# Side-chain changes in a minibinder against a Linum S-protein homolog

The starting design is a 70-residue minibinder that lays two helices across strands and neighbouring loops of its target, an S-protein homolog from Linum.

Target sequence: MTRMQLQERIHKAILTAAFVLQLHAAVMEDRVVTAGYYDATVIVSNKLSSEMAVIVHCRSKQHDLGARAVGAGASYSFTFGKNLFGGTLFWCRAAFQDRRLAFLAFKQDDEGNVYVIDFEVSDDGVDRVNGEERVHITGWNRK

Starting design: MIIGIYTYENLTITLSRNPDDPDTKIVRIDNKETGTTEILVLTLEEFLEKIVEIDDDKLQDAMIDAFIDN

Co-folded model of the target and the binder:
């Protein structure tokens, strides 16, 4: 096997792995099907100063979306239809190392006509972000 | 009206409806080790902040579900 043939095989393997990772990253976007007038999206971004992943687990009464590993600098999002009669509610847990928190991700009666709710997970806990506005939601608790 | 009673380590946690405010619940925490009782009136957001002190995800889920459903 020549050096050029080995390099080509290595390059092809890298491209295949990158393609597979892209497909798995697409799975990190969930569409929760509920009856509703129009969709809203919650985004949870990993803004830790370290290169560590954050385990994010979001759910409602009707839908448990499961735990997701959100890598450094990555995001997890899910989209759902708002309930016709109100009462749509999602909450999330986040964890890394010995730290954890929980927060309210969406409450229909409080949100009005919001289409996107953006959360950032950092060393200080979780903030909600809206353009340049930032509201601290909660900090980390240790196990 | 009691929604549920839960135990975790030396704690007994009683979740009750608040007849004066449906957006909050009454959370009673009895500590058998210290003999103390704490009574809190919490919104869901405040409850979520507090509940992470319980290192048991299944118990947390049960209490959160009960909070929401009642």
């Amino acid at each position: 096997m020549t050096r050029m043939q080995l390099q080509e095989r290595i390059h092809k393997a890298i491209l295949t792995a990158a393609f597979v990772l892209q497909l798995h990253a697409a799975v990190m976007e969930d569409r929760v099907v509920t009856a509703g007038y129009y969709d809203a999206t919650v985004i949870v971004s990993n803004k830790l100063s370290s290169e560590m992943a954050v385990i994010v687990h979001c759910r409602s009464k009707q839908h448990d979306l499961g735990a997701r590993a959100v890598g450094a600098g990555a995001s997890y999002s899910f989209t759902f239809g708002k309930n016709l009669f109100g009462g749509t509610l999602f909450w999330c847990r986040a964890a890394f190392q010995d730290r954890r928190l929980a927060f309210l991700a969406f409450k229909q009666d409080d949100e009005g006509n919001v289409y996107v709710i953006d959360f950032e997970v950092s060393d200080d806990g979780v903030d909600r972000v809206n353009g340049e506005e930032r509201v601290h939601i909660t900090g980390w608790n240790r196990k | 009206m009691i929604i549920g009673i839960y135990t975790y380590e030396n704690l007994t946690i009683t979740l009750s409806r608040n007849p004066d405010d449906p957006d909050t619940k009454i959370v009673r925490i009895d500590n058998k080790e210290t003999g103390t009782t704490e009574i809190l009136v919490l919104t869901l957001e405040e409850f979520l902040e507090k509940i992470v002190e319980i290192d048991d995800d299944k118990l947390q889920d049960a209490m959160i579900d009960a909070f929401i459903d009642n």

In the binder's first helix, Leu44, Leu48, Glu49 and Val52 rest on a largely nonpolar target surface that includes Leu89, Trp91, Leu101 to Leu104 and Thr138. Asp55, in the connecting loop, pairs with target Arg100. The second helix sets Ile64 and Ile68 against target Trp91, while its Gln60, Asp61, Asp65 and Asp69 meet a basic patch formed by target Arg59, Lys61 and Arg93.

All structures and effects come from computational prediction, so real binding may differ. Each design is compared with the working design, the best one up to that point.

## The nonpolar centre

If we introduce I64V, the prediction is much looser binding. Binder Ile64 packs against target Trp91, whereas the valine variant has no reliable placement on the target. Valine is only one carbon smaller, and the contacts do not explain so large an effect.

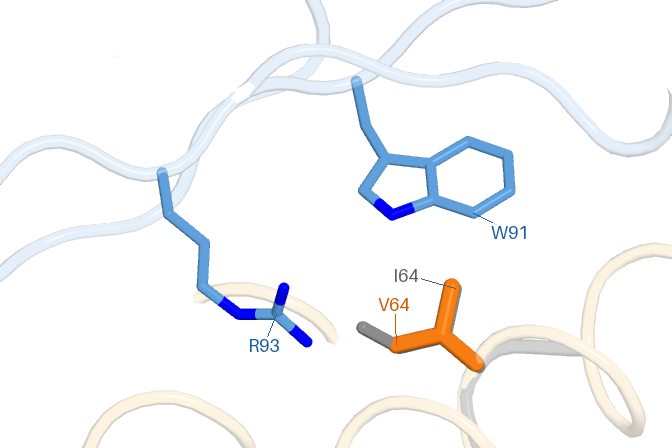
I64V near target Trp91 and Arg93, with the variant laid onto the earlier pose (old side chain gray, new one orange, target residues blue). These views use one predicted model apiece and draw its polar contacts as dashes; the text follows the consensus of the predictions, so the two can differ.

L48M+E49D yields a binder expected to grip less firmly. In the first helix, Met48 keeps leucine's contacts with target Trp91, Ala102 and Phe103 but misses Leu104. Asp49 hydrogen-bonds to target Thr138 instead of packing there, and binder Val52 leaves target Ala102. Thinner packing may be the cost, though neither change is isolated.

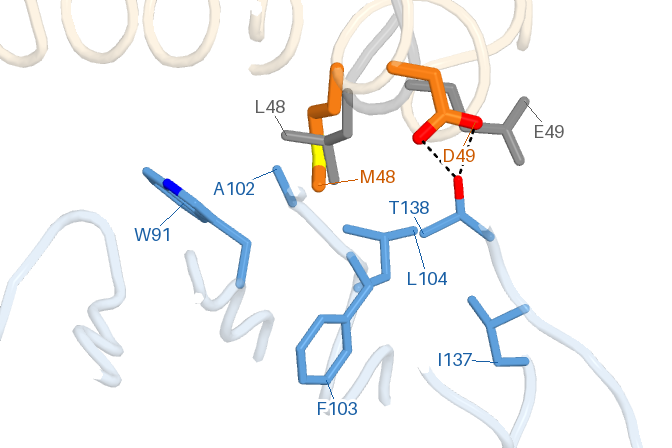
L48M+E49D with target Trp91, Ala102, Phe103, Leu104 and Thr138.

Once V52E is in the sequence, predicted affinity is far lower. Binder Val52 nestles against target Leu101, Ala102 and Asn141, with a backbone hydrogen bond to Arg100. With glutamate, no convincing complex emerges, probably because a charge is costly to bury here.

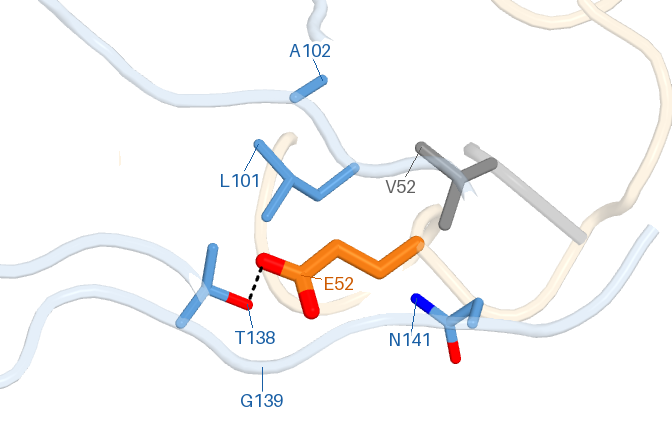
V52E beside target Leu101, Ala102 and Asn141.

## The polar rim and the connecting loop

The Q60E change seems to hurt predicted binding. Binder Gln60 hydrogen-bonds to target Arg93, and glutamate turns this into a salt bridge. Meanwhile, binder Val52 trades target Ala102 for Arg100. Since binder Asp61 already pairs with Arg93, another acid may add little.

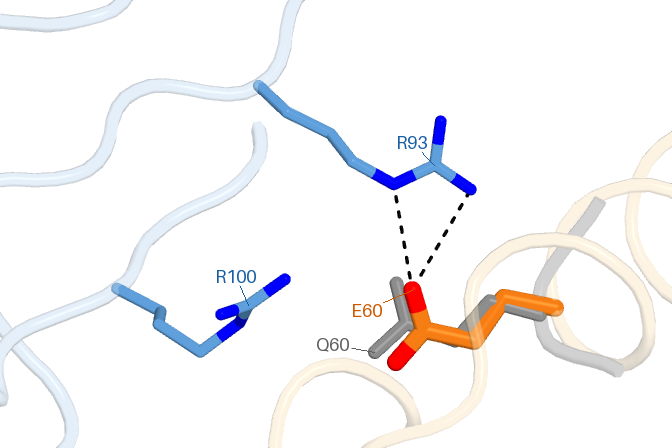
Q60E with target Arg93 and Arg100.

With E49K, the model anticipates tighter binding. Binder Lys49 packs on target Thr138 as glutamate does, and adds a hydrogen bond to the backbone of Ile137, plausibly because its amine can donate to a carbonyl. Binder Val52 also gains packing on target Arg100. This becomes the working design.

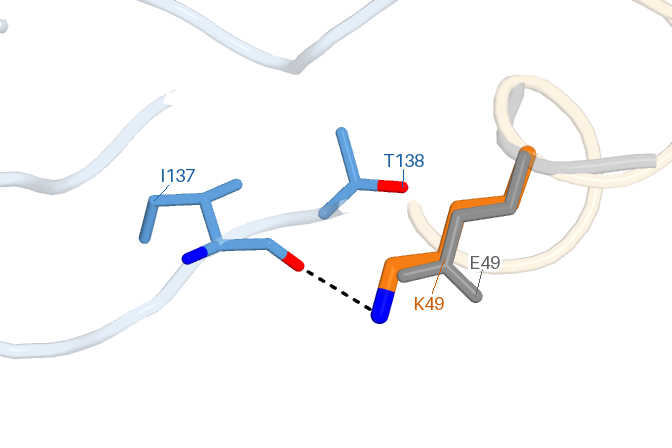
E49K next to target Ile137 and Thr138.

I54L+D61E gives a binder computed to hold the target less firmly. Binder loop position 54 makes no lasting contact with either side chain. Glu61 preserves aspartate's salt bridges to target Arg59 and Arg93 but no longer packs on Arg59, and binder Val52 slips off target Arg100. Either change could be responsible.

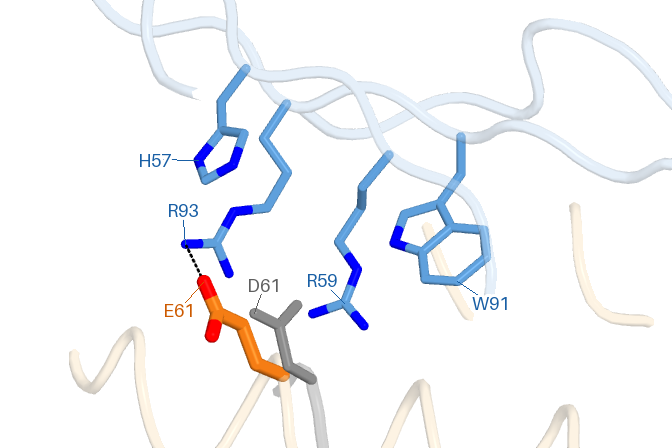
D61E with target Arg59, Trp91 and Arg93.

With E45S in place, predicted affinity is essentially unchanged. Glu45, in the binder's first helix, only grazes target Leu104 and Ile137. Serine packs on Leu104, while binder Asp61 loses its packing on target Arg59. This edge position seems not to need a charge, and the working design keeps Glu45.

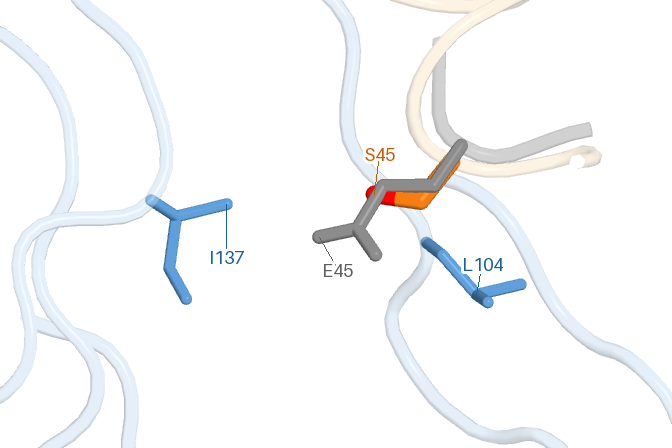
E45S near target Leu104 and Ile137.

D55E+D61A appears to hurt badly in the model, leaving no dependable pose. In the working design, binder Asp55 only brushes target Arg100 and Lys143, whereas Asp61 bridges Arg59 and Arg93. Alanine cannot form those salt bridges, making it the likelier culprit, although it is not tested alone.

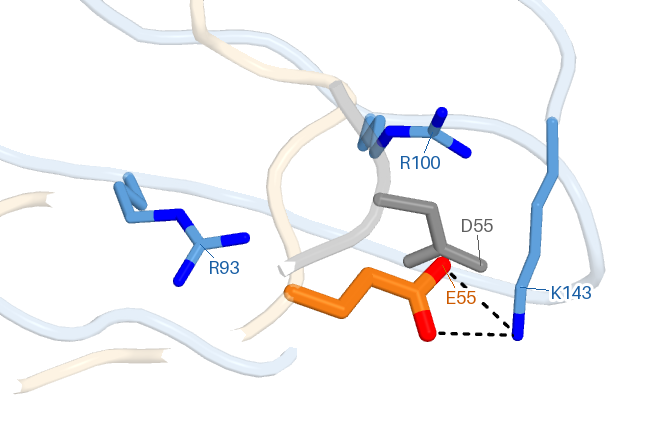
D55E with target Arg93, Arg100 and Lys143.

## The middle of the first helix

Introducing L48E leads to much looser predicted binding. Binder Leu48 lies among target Trp91, Ala102, Phe103 and Leu104, and the glutamate variant cannot be placed with confidence. These nonpolar neighbours presumably offer a carboxylate nothing to replace the water it sheds.

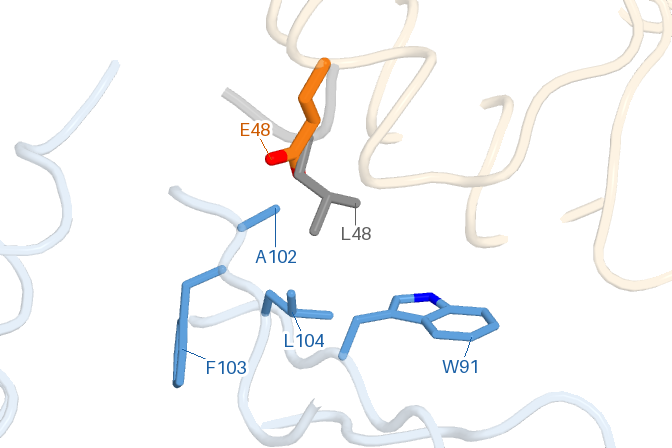
L48E among target Trp91, Ala102, Phe103 and Leu104.

L48F+D69N produces a binder expected to grip far less firmly. Phe48 reaches the same target residues as leucine, but binder Lys49 loses its hydrogen bond to target Ile137. Asn69 gives up aspartate's salt bridge and scarcely reaches target Lys61. Fresh contacts, from binder Leu44 to target Leu104 and binder Asp57 to target Arg93, evidently do not compensate. The ring may disturb the fit, but the two effects cannot be separated.

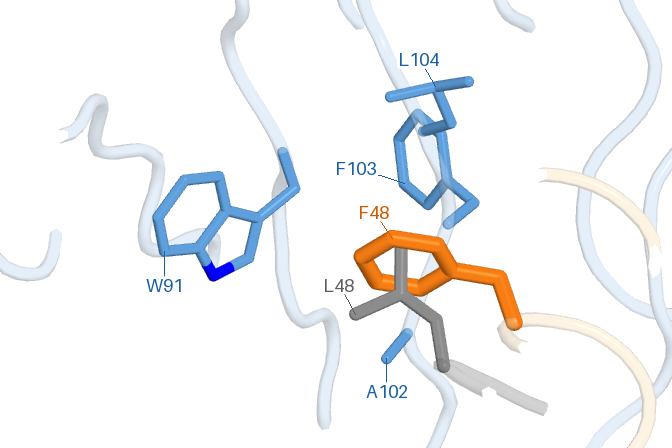
L48F among target Trp91, Ala102, Phe103 and Leu104.

## The end of the second helix and the outer positions

Once D69Y is present, computed affinity is lower. Binder Tyr69 packs against target Lys61 in place of the salt bridge, and binder Val52 loses touch with target Arg100. The bulky ring may shift how the binder sits.

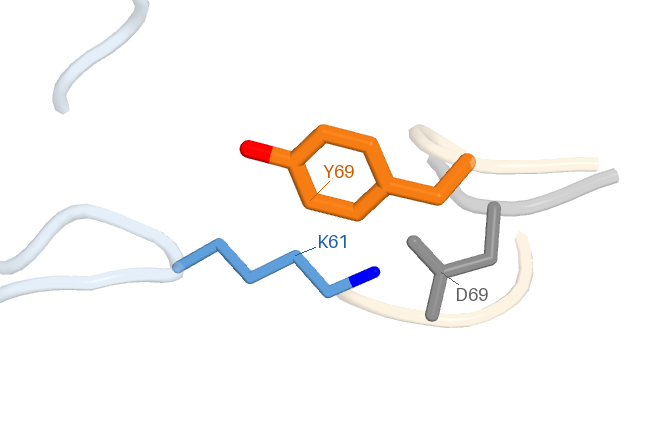
D69Y beside target Lys61.

The E9G+D56K pair seems to weaken predicted binding. Both positions lie in binder loops and make no persistent target contact before or after, so the contacts leave this result unexplained.

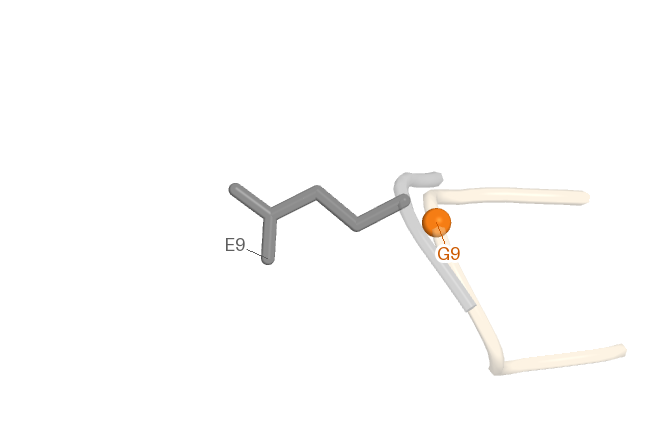
E9G, with no target residue close enough to be drawn.

If we introduce D69P, we expect roughly steady binding. Binder Pro69 hardly meets target Lys61, but the backbone at binder Asp65 and Ile68 now hydrogen-bonds to it, and Glu45 packs on target Leu104. Binder Gln60 loses its bond to target Arg93, and Asp65 its salt bridge to target Arg59. Gains and losses may cancel, which suggests that the Lys61 salt bridge is replaceable. The working design retains Asp69.

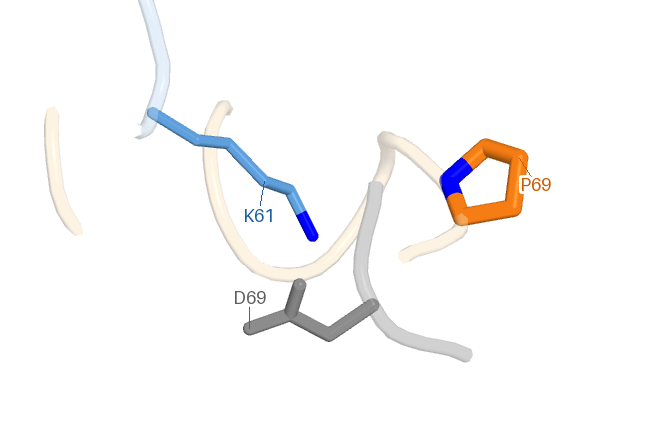
D69P beside target Lys61.

K49H+D69E yields a binder modelled to grip more firmly. His49 exchanges lysine's hydrogen bond for packing on target Ile137 and stays against Thr138. The longer Glu69 keeps the salt bridge to target Lys61 and also packs along it, while binder Glu45 settles onto target Leu104. Closer packing may explain the gain, though neither change can be credited alone. Both enter the working design.

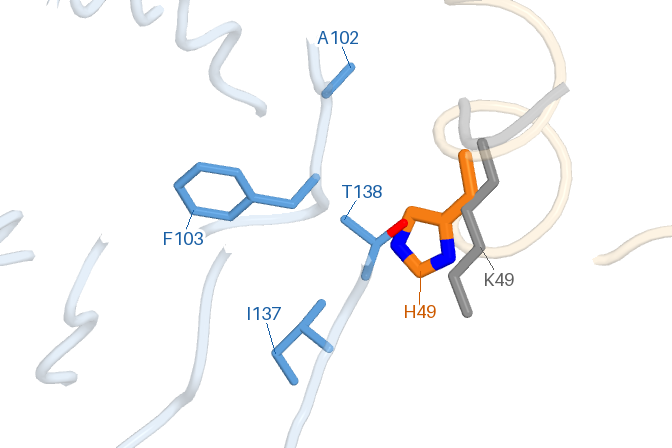
K49H with target Ile137 and Thr138.

## The surface around target Trp91

With I64L in the sequence, predicted affinity falls. Leucine at binder position 64 packs on target Trp91 just as isoleucine does. Its different branching may fit less well, but the contacts show no cause.

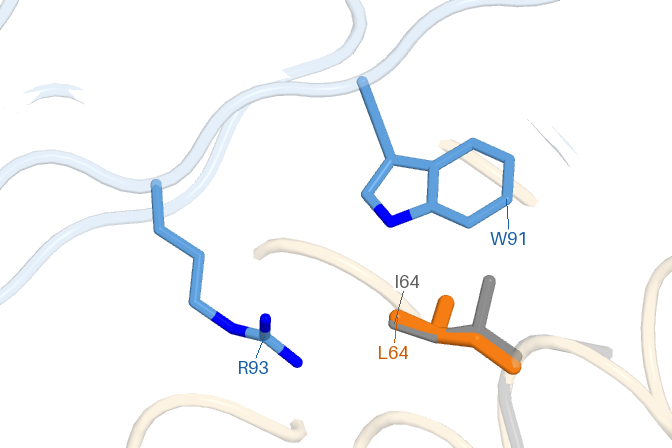
I64L with target Trp91 and Arg93.

The I64V change, now made alongside binder His49 and Glu69, seems to help predicted binding. Val64 maintains the packing on target Trp91. Binder Leu48 leaves target Ala102, Ile68 leaves target Trp91, and binder Asp61 approaches the like-charged target Asp64, none of which explains a gain. The contrast with the earlier I64V design suggests dependence on the surrounding sequence, or uncertainty in the prediction. Val64 is carried forward.

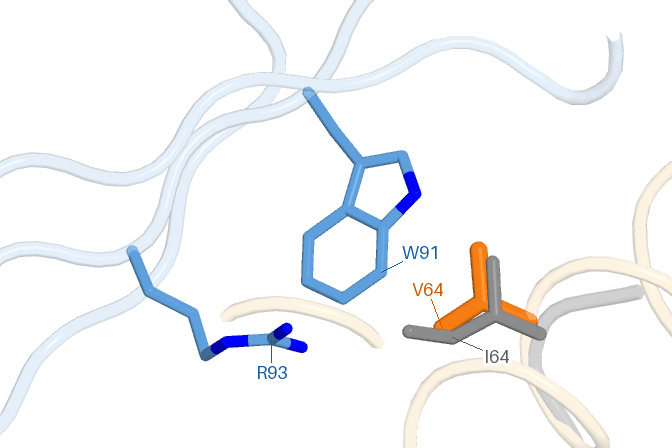
I64V with target Trp91 and Arg93.

If we introduce I51F+V64W, modelled binding becomes far looser. In the first helix, Ile51 skims target Ala102, and phenylalanine finds no stable contact. Trp64 spreads beyond target Trp91 to Arg93 and Ala102. Despite other new contacts, binder Asp57 loses a salt bridge to target Arg93, and His49 its packing on target Ile137. Either large ring could be distorting the fit.

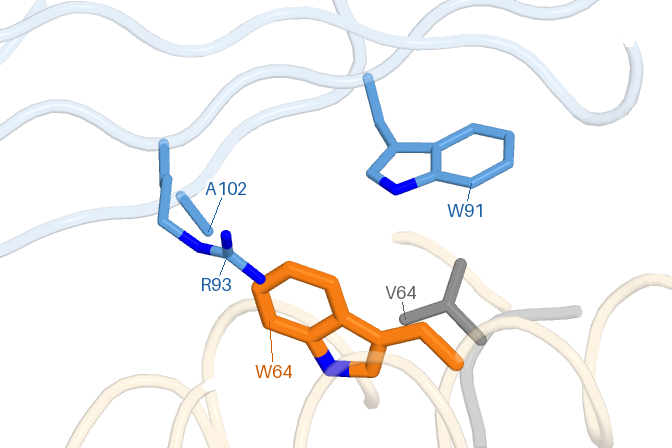
V64W with target Trp91, Arg93 and Ala102.

## The loop between the helices

D55T yields a binder predicted to grip less firmly. In the working design, binder Asp55 packs against target Lys143 and forms a salt bridge with it, whereas the neutral threonine only brushes target Arg100. Binder Leu48 also takes over from Val52 at target Ala102. Losing the charge pair is a plausible cause, and Asp55 stays.

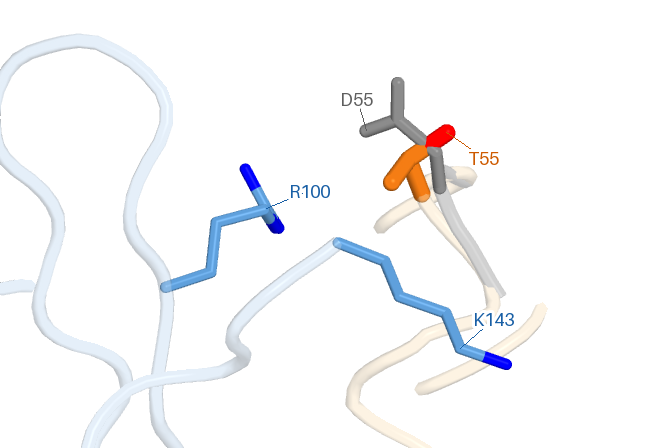
D55T near target Arg100 and Lys143.

## The complete interface

The best design carries E49H+I64V+D69E relative to the start. It is predicted to bind far better, with a confidently modelled interface.

Final design: MIIGIYTYENLTITLSRNPDDPDTKIVRIDNKETGTTEILVLTLEEFLHKIVEIDDDKLQDAMVDAFIEN

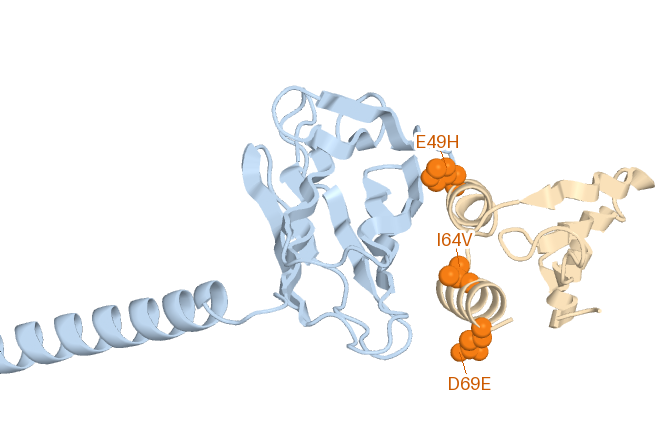
The whole final complex, with the target pale blue, the binder pale orange and side chains that differ from the start as orange spheres.

The predictions favor a nonpolar centre of modest side chains. Binder Leu48 covers target Trp91, Phe103 and Leu104, Val52 sits on target Leu101 and Ala102, and Leu44 and Ile68 flank target Leu89. Binder position 64 favors a beta-branched residue against target Trp91, with valine ahead of isoleucine only in the later sequence. At binder position 49, lysine outperforms glutamate beside target Ile137 and Thr138, and histidine does well together with Glu69.

Around this centre, the predictions favor acids facing the target's basic residues: binder Asp55 at Lys143, Asp57 and Asp61 at Arg93, Asp61 and Asp65 at Arg59, and, less strictly, Glu69 at Lys61. Binder position 60 does better as neutral glutamine, so an extra salt bridge is no guarantee of a gain. The predictions argue most clearly against an acid at binder position 48 or 52, and more tentatively against large aromatic rings at 48, 51 or 64 and removal of the acid at 61, which are tested only in paired changes.